User: The target is a DUF2513 domain-containing protein from Pseudomonas. The site spans parts of its helices and nearby loops, and the binder is a 77-residue minibinder.

Target sequence: MSASNIERFDQLAGRIFADLYEAFPLPKTLSDISHGEKGLDPVFNAEFFFVATVRWLASSGYVTHGKQDNRFVFEDCVLTAKGLEVLKATPDSLTESSIGSQLQDAAKSGLVDSVKTLVGKALAIGAAKGYTAAAAWISS

Starting binder: SKEEKIIQILQQIRQAAEYFEEDKAGEEEELEEVLADGDATEADKARARQKLVNNKKYYDQIFEKKFKMLEKVINSN

Here is the predicted structure of the unmutated complex.
Amino acid sequence: MSASNIERFDQLAGRIFADLYEAFPLPKTLSDISHGEKGLDPVFNAEFFFVATVRWLASSGYVTHGKQDNRFVFEDCVLTAKGLEVLKATPDSLTESSIGSQLQDAAKSGLVDSVKTLVGKALAIGAAKGYTAAAAWISS
Amino acid sequence: SKEEKIIQILQQIRQAAEYFEEDKAGEEEELEEVLADGDATEADKARARQKLVNNKKYYDQIFEKKFKMLEKVINSN
């Protein structure tokens, strides 16, 4: 059974966010080998989807990266101020840890539905703050 | 089908090989330029050579991954 592109994006983006949040401000190298999809049908060409995902996160203002010497490898990835702000947000500041901390726990525990929910919360916060124009990618 | 999956994986391996050769050619050209530059330092030359090493390492990992995927499909039943 294959996952939808949105489900694939949620899992991949969640893993990237979790790892970059944990490492912040230390940069990390990301590639399909290190951070790619797990458990997909072996015929999927996951490398291109990984590149598209990182590029979307960067163009949306959540991640920066260094020069790409290899088309599939993103060196020196780090959260932007916007990315960090979104992941430091607490949905209920008195009772919950940050979205970033919850993503770390969910990703480590393999909680697929929790990762999906947390990525959705993170991107909704960014959209509400004007960091990502949900209408812009919908309309473009 | 099993045969369609095998063909798809083989096409992925071919595409990766084409990208590897394209990237390698560009990095070899950069290395040649650095080696010919009278102002280039030994550090400059080492960095250019390291790009070739890193590129090969990445594509070796991709080929290994694709070969394992192919083995799983061939041996499935």

How do they meet?

Reply: All structures and outcomes here are computed predictions, not experimental measurements. The binder's first helix meets the target's Val43, Asn45, Phe48, Arg71 and Phe72. Its second helix rests against the target's Ile33, Pro42 and Phe72, and pairs lysines with the target's Asp32, Glu47 and Asp69. This design is the initial running best, and each mutant is made from whichever design holds that place.

User: Up, down or flat: how is binding predicted to move with alanine in place of Asp23 and tyrosine in place of Asn55?

Reply: Down, so the starting design stays. Asp23, on the first helix, forms a salt bridge with the target's Arg71, and Asn55, on the second, hydrogen-bonds to the target's Asn70. Alanine has no charge and tyrosine is much bulkier than asparagine, so either link could suffer. The mutant cannot be placed reliably, and neither mutation can be singled out.

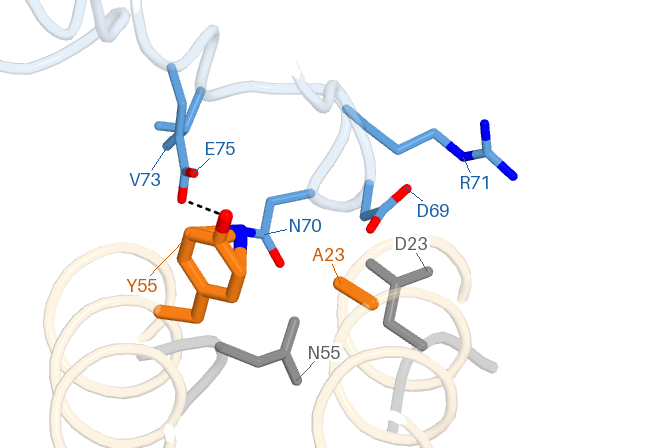
Alanine in place of Asp23 and tyrosine in place of Asn55, with old side chains gray, new ones orange, and target residues including Asn70 and Arg71 blue. In every panel, a dashed line is a polar contact in that particular model; the discussion ignores those that don't recur across predictions.

User: Would isoleucine in place of Gln15, with valine in place of Gln61, strengthen the modelled grip?

Reply: No, predicted binding stays roughly where it is, and neither is kept. On the first helix, position 15 loses its hydrogen bond to the target's Asn45 and now only grazes Phe48. On the second, position 61 lets go of the target's Ile33. The binder's Lys66 picks up a hydrogen bond to Asn45, which may offset some losses.

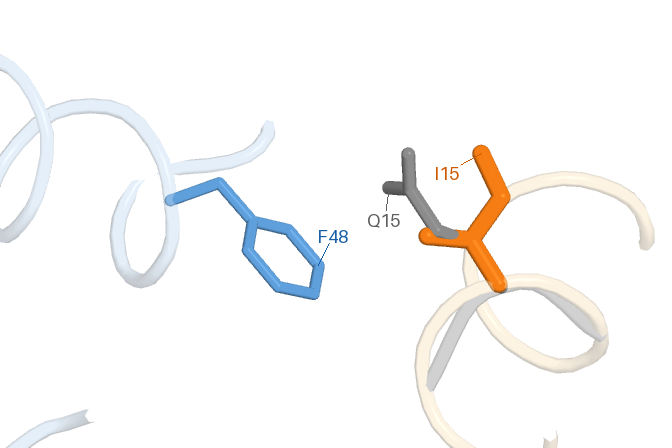
Isoleucine in place of Gln15 beside the target's Phe48, with the old binder overlaid on the new pose.

User: Does threonine in place of Tyr59, with isoleucine in place of Lys66, tend to improve or spoil predicted binding?

Reply: It tends to spoil it, so both are dropped. On the second helix, Tyr59 lies against the target's Phe72, and Lys66 pairs with the target's Glu47. Removing a ring and a charge plausibly costs those contacts, but there is no dependable pose to confirm it.

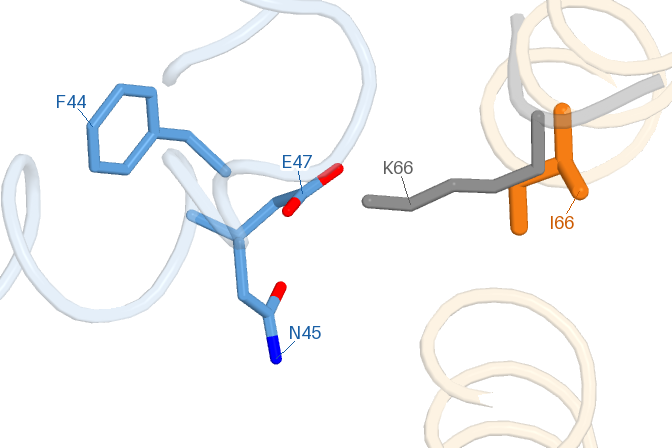
Isoleucine in place of Lys66, overlaid on the earlier pose near the target's Phe44, Asn45 and Glu47.

User: Should the mutant with glutamine in place of Tyr58 be expected to bind worse than the running best?

Reply: Yes, it is predicted to bind worse, so Tyr58 stays. From the second helix, its ring nestles among the target's Ser31, Ile33, Asn70, Phe72 and Val73. Glutamine probably cannot fill that space, though the mutant's placement is uncertain.

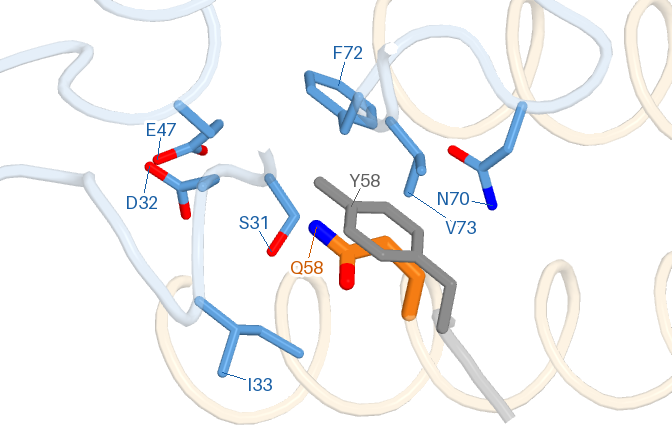
Glutamine in place of Tyr58 among target residues including Ser31, Ile33, Phe72 and Val73.

User: Does glutamate in place of Asp23 undermine what the running best does well?

Reply: No, it keeps pace in the predictions, without being adopted. The longer acid retains the salt bridge to the target's Arg71, hydrogen-bonds to that residue's backbone and touches the target's Asn70. The extra reach brings no clear benefit.

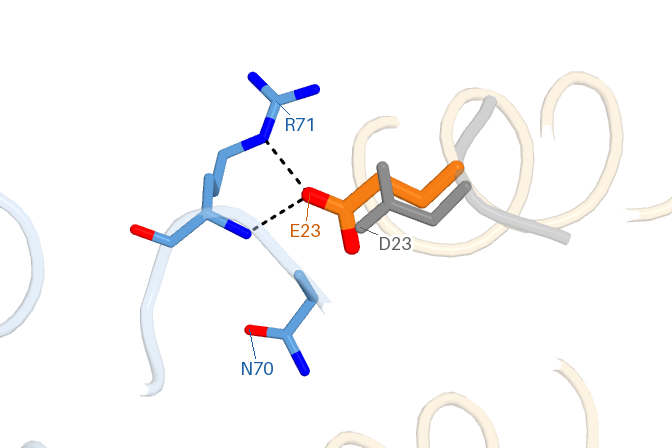
Glutamate in place of Asp23 beside the target's Asn70 and Arg71.

User: Up, down or flat for phenylalanine in place of Tyr19?

Reply: Flat, by prediction, so Tyr19 stays. Either ring on the first helix sits against the target's Phe48, Arg71 and Phe72, which suggests the hydroxyl adds little.

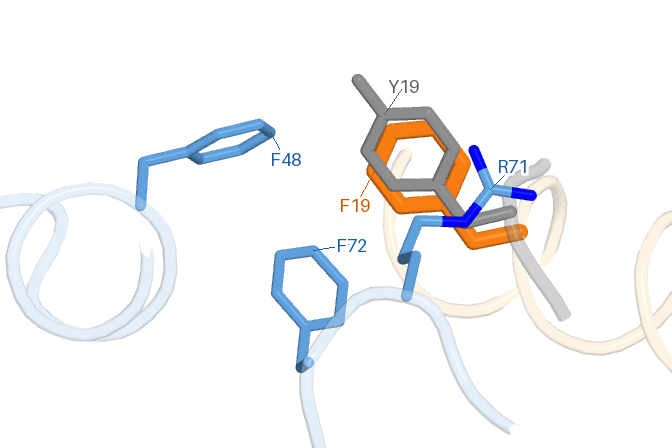
Phenylalanine in place of Tyr19 with the target's Phe48, Arg71 and Phe72.

User: Would arginine in place of Glu22 strengthen the predicted grip?

Reply: No, it weakens the predicted grip and is set aside. Glu22, on the first helix, forms a salt bridge with the target's Arg71. Reversing the charge probably turns attraction into repulsion, although no trustworthy arrangement emerges for the mutant.

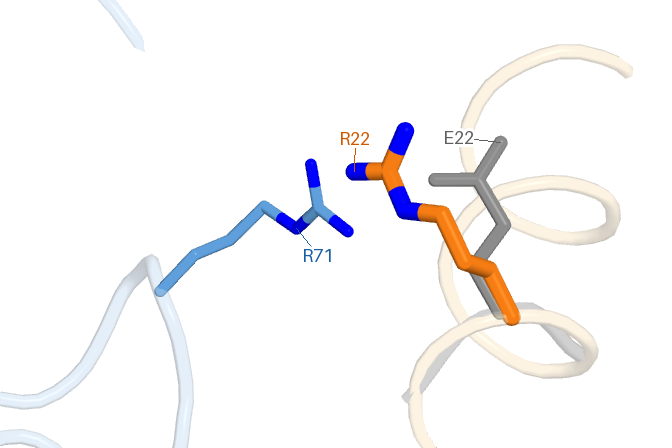
Arginine in place of Glu22, overlaid on the earlier pose beside the target's Arg71.

User: Does leucine in place of Glu27 tend to improve or spoil things?

Reply: It improves predicted binding, and this mutant becomes the running best. Glu27, on the first helix, only brushes the target's Asp69, whereas leucine settles against it. Removing an acid near another acid may relieve repulsion. The binder's Asp23 also gains a hydrogen bond to the backbone of the target's Arg71.

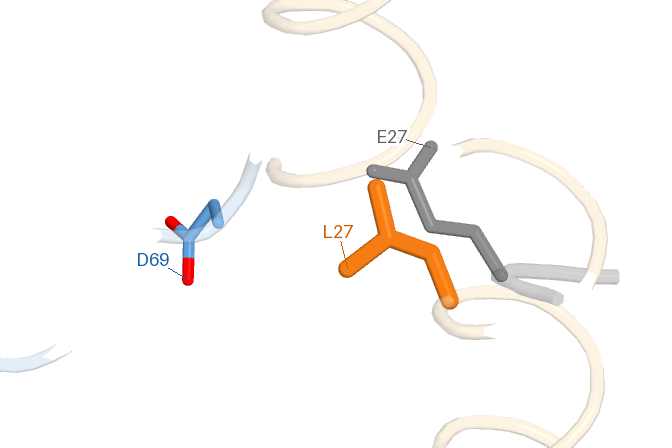
Leucine in place of Glu27 beside the target's Asp69.

User: Is the mutant with glutamate in place of Gln12 expected to bind worse than the running best?

Reply: No, it is expected to bind far better, and Glu12 is carried forward. Gln12, on the first helix, hydrogen-bonds to the backbone of the target's Val43 and touches Asn45. Glutamate instead bonds to the backbone of Asn45 and lies against both it and the target's Phe44. The binder's Gln8 also shifts from Val43 to Phe44. A carboxylate is a good acceptor for a backbone NH, which may outweigh having the target's Glu47 nearby.

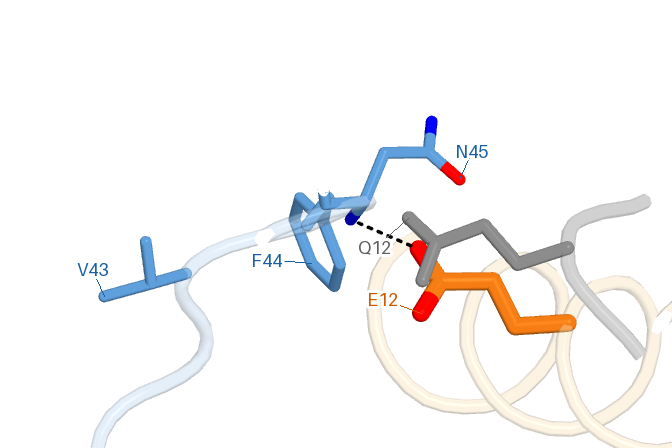
Glutamate in place of Gln12 with the target's Val43, Phe44 and Asn45.

User: Does valine in place of Ile9 undermine the running best?

Reply: No, predicted binding keeps pace, and Ile9 stays. Isoleucine on the first helix skims the target's Phe44, while valine makes fuller contact, as does the binder's Met69. These added contacts bring no clear gain.

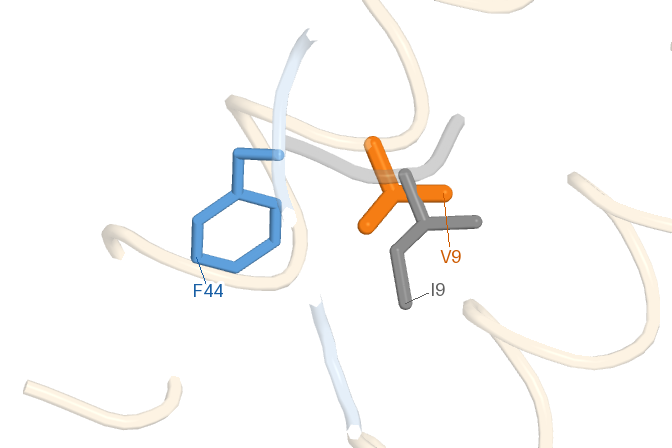
Valine in place of Ile9 beside the target's Phe44.

User: Up, down or flat for methionine in place of Glu12?

Reply: Down, by a large predicted margin, so Glu12 stays. Methionine touches the target's Asn45 and Phe48 but gives up Phe44 and the backbone hydrogen bond. Hydrophobic contact apparently cannot replace that polar anchor.

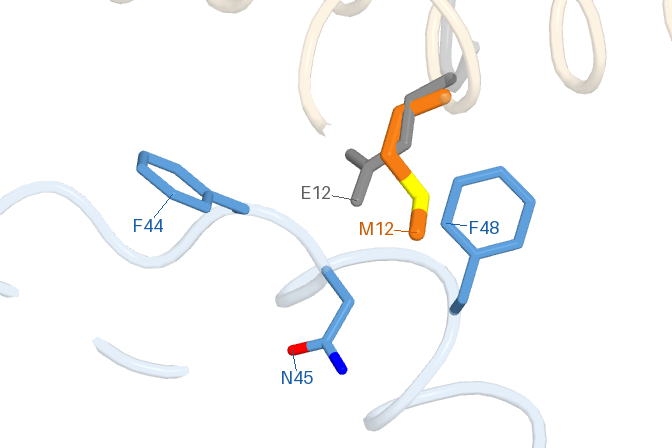
Methionine in place of Glu12 near the target's Phe44, Asn45 and Phe48, with the old binder overlaid on the new pose.

User: Would glutamate in place of Gln8 strengthen the modelled grip?

Reply: No, the modelled grip weakens, and Gln8 is retained. Both side chains reach from the first helix to the target's Phe44, so that contact does not explain the drop. Another negative charge near the binder's Glu12 may be unfavorable.

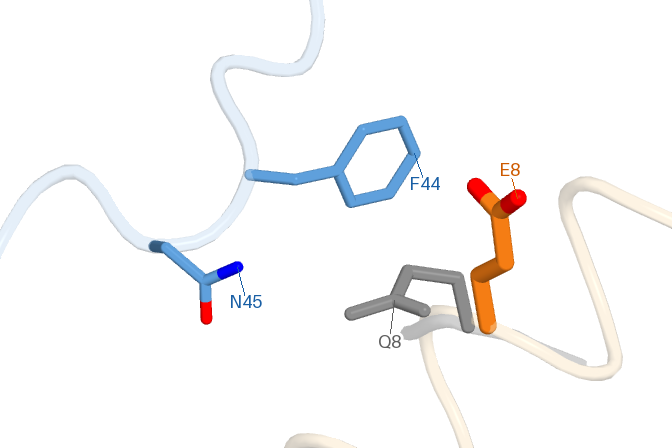
Glutamate in place of Gln8 with the target's Phe44 and Asn45.

User: Does leucine in place of Ile62, with alanine in place of Met69, improve or spoil predicted binding?

Reply: It improves it, and both second-helix mutations join the running best. Ile62 touches the target's Ile33, whereas leucine lies against the target's Glu47. Alanine keeps methionine's contact with the target's Pro42, and the binder's Lys72 gains a hydrogen bond to the backbone of the target's Leu40. The helix may seat more comfortably, but the credit cannot be divided.

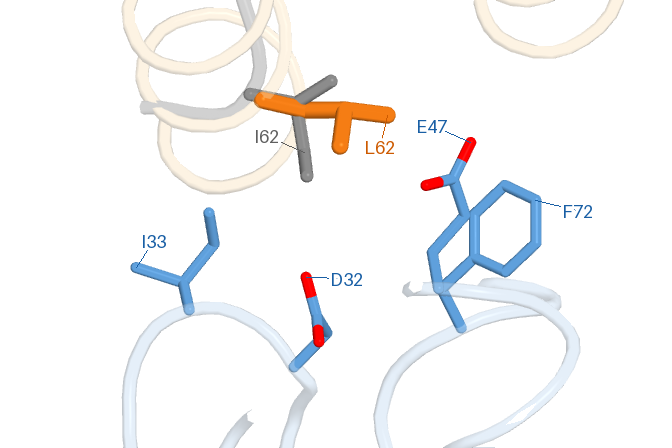
Leucine in place of Ile62 among the target's Asp32, Ile33, Glu47 and Phe72.

User: Is the mutant with aspartate in place of Glu12 expected to bind worse than the running best?

Reply: Yes, it is predicted to bind worse and is dropped. Aspartate keeps the charge but is one carbon shorter. It scarcely reaches the target's Phe44 and Asn45 and loses the backbone hydrogen bond, so length seems to matter along with charge.

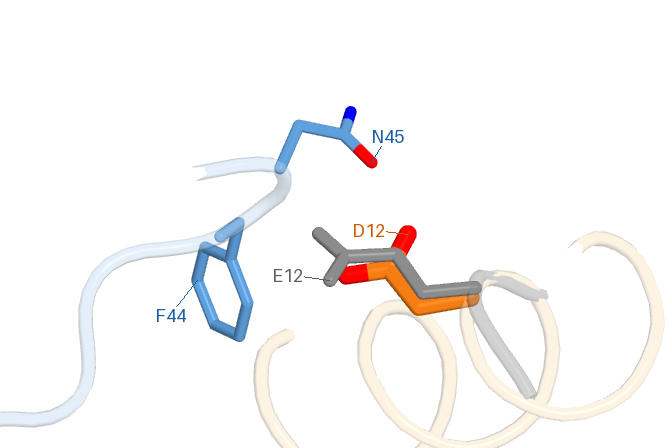
Aspartate in place of Glu12 beside the target's Phe44 and Asn45.

User: Does serine in place of Tyr19, with tryptophan in place of the binder's Val73, undermine the running best?

Reply: Yes, it severely undermines predicted binding, and neither is kept. Serine touches and hydrogen-bonds to the target's Arg71 but loses Phe48 and Phe72. Tryptophan, late in the second helix, leans on the target's Pro42, which valine hardly reaches. Losing the ring at 19 is a plausible cause, but tryptophan's bulk could contribute.

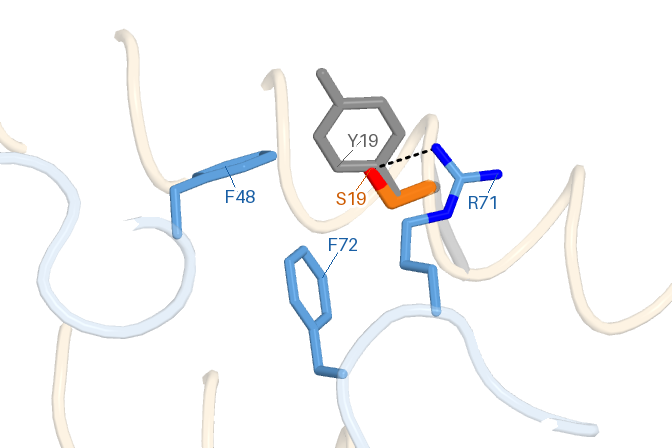
Serine in place of Tyr19 with the target's Phe48, Arg71 and Phe72.

User: Up, down or flat for asparagine in place of Lys66?

Reply: Sharply down in the prediction, so Lys66 stays. The shorter, neutral asparagine loses the salt bridge to the target's Glu47 and finds no lasting partner. The binder's Lys72 also loses its bond to the target's Leu40, and the binder's Glu12 its packing against the target's Asn45. The salt bridge may therefore steady the surrounding interface.

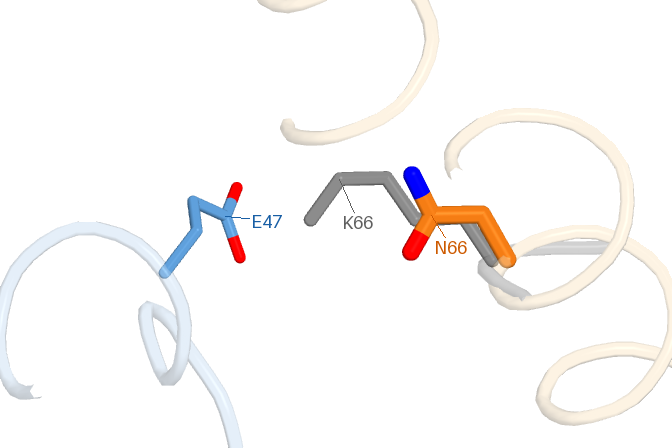
Asparagine in place of Lys66 beside the target's Glu47.

User: Would valine in place of Ile9, with histidine in place of Asn54, strengthen the predicted grip?

Reply: No, predicted binding stays about level, and the running best is unchanged. Here both isoleucine and valine rest on the target's Phe44. Asn54, on the second helix, has no consistent target contact, and histidine only grazes the target's Glu75.

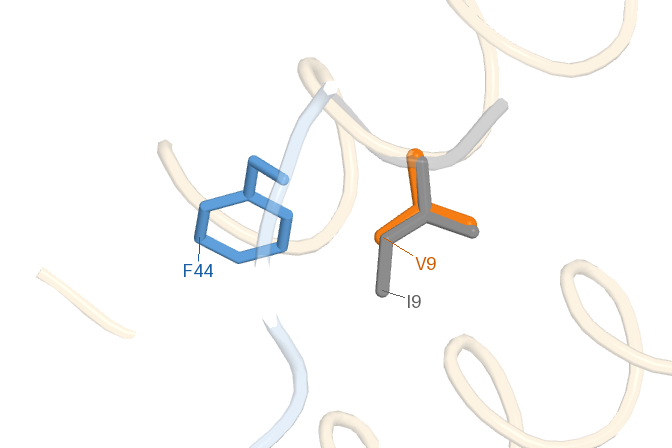
Valine in place of Ile9 next to the target's Phe44.

User: On this running best, does phenylalanine in place of Tyr19 improve or spoil predicted binding?

Reply: It seems to do neither, so Tyr19 remains. The ring again keeps its contacts with the target's Phe48, Arg71 and Phe72, and the hydroxyl again looks dispensable.

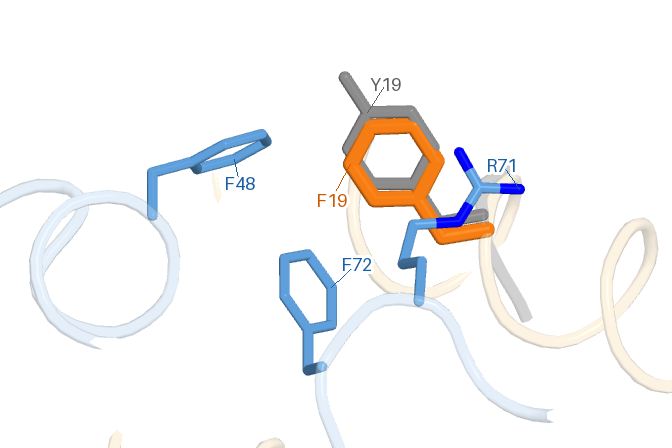
Phenylalanine in place of Tyr19 beside the target's Phe48, Arg71 and Phe72.

User: Which design is best overall?

Reply: The one with glutamate in place of Gln12, leucine in place of Glu27, leucine in place of Ile62 and alanine in place of Met69. It is predicted to bind far better than the start, with a confidently modelled interface.

Its sequence: SKEEKIIQILQEIRQAAEYFEEDKAGLEEELEEVLADGDATEADKARARQKLVNNKKYYDQLFEKKFKALEKVINSN

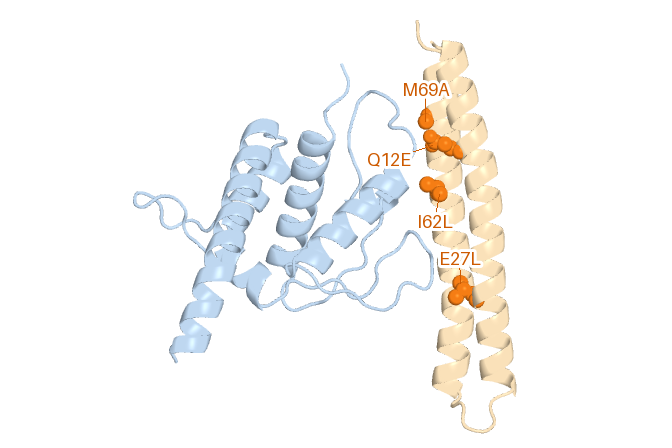
The whole final complex, with the target pale blue, the binder pale orange, and side chains that differ from the start as orange spheres.

User: What does this target want from a binder?

Reply: On the first helix, the predictions favor glutamate at 12, long enough to reach the backbone of the target's Asn45, and leucine at 27 against the target's Asp69. They favor acids at 22 and 23 facing the target's Arg71, with either acid serving at 23. Tyrosine or phenylalanine suits 19, against the target's Phe48 and Phe72.

On the second helix, they favor tyrosine at 58, spanning the target's Ile33 and Phe72, and lysine at 66, paired with the target's Glu47. Leucine at 62 and alanine at 69 are supported as a pair.

They argue against glutamine, methionine or aspartate at 12, glutamate at 8, arginine at 22, glutamine at 58 and losing the charge at 66. Removing the ring at 19 also looks risky, though that evidence comes from a double mutant.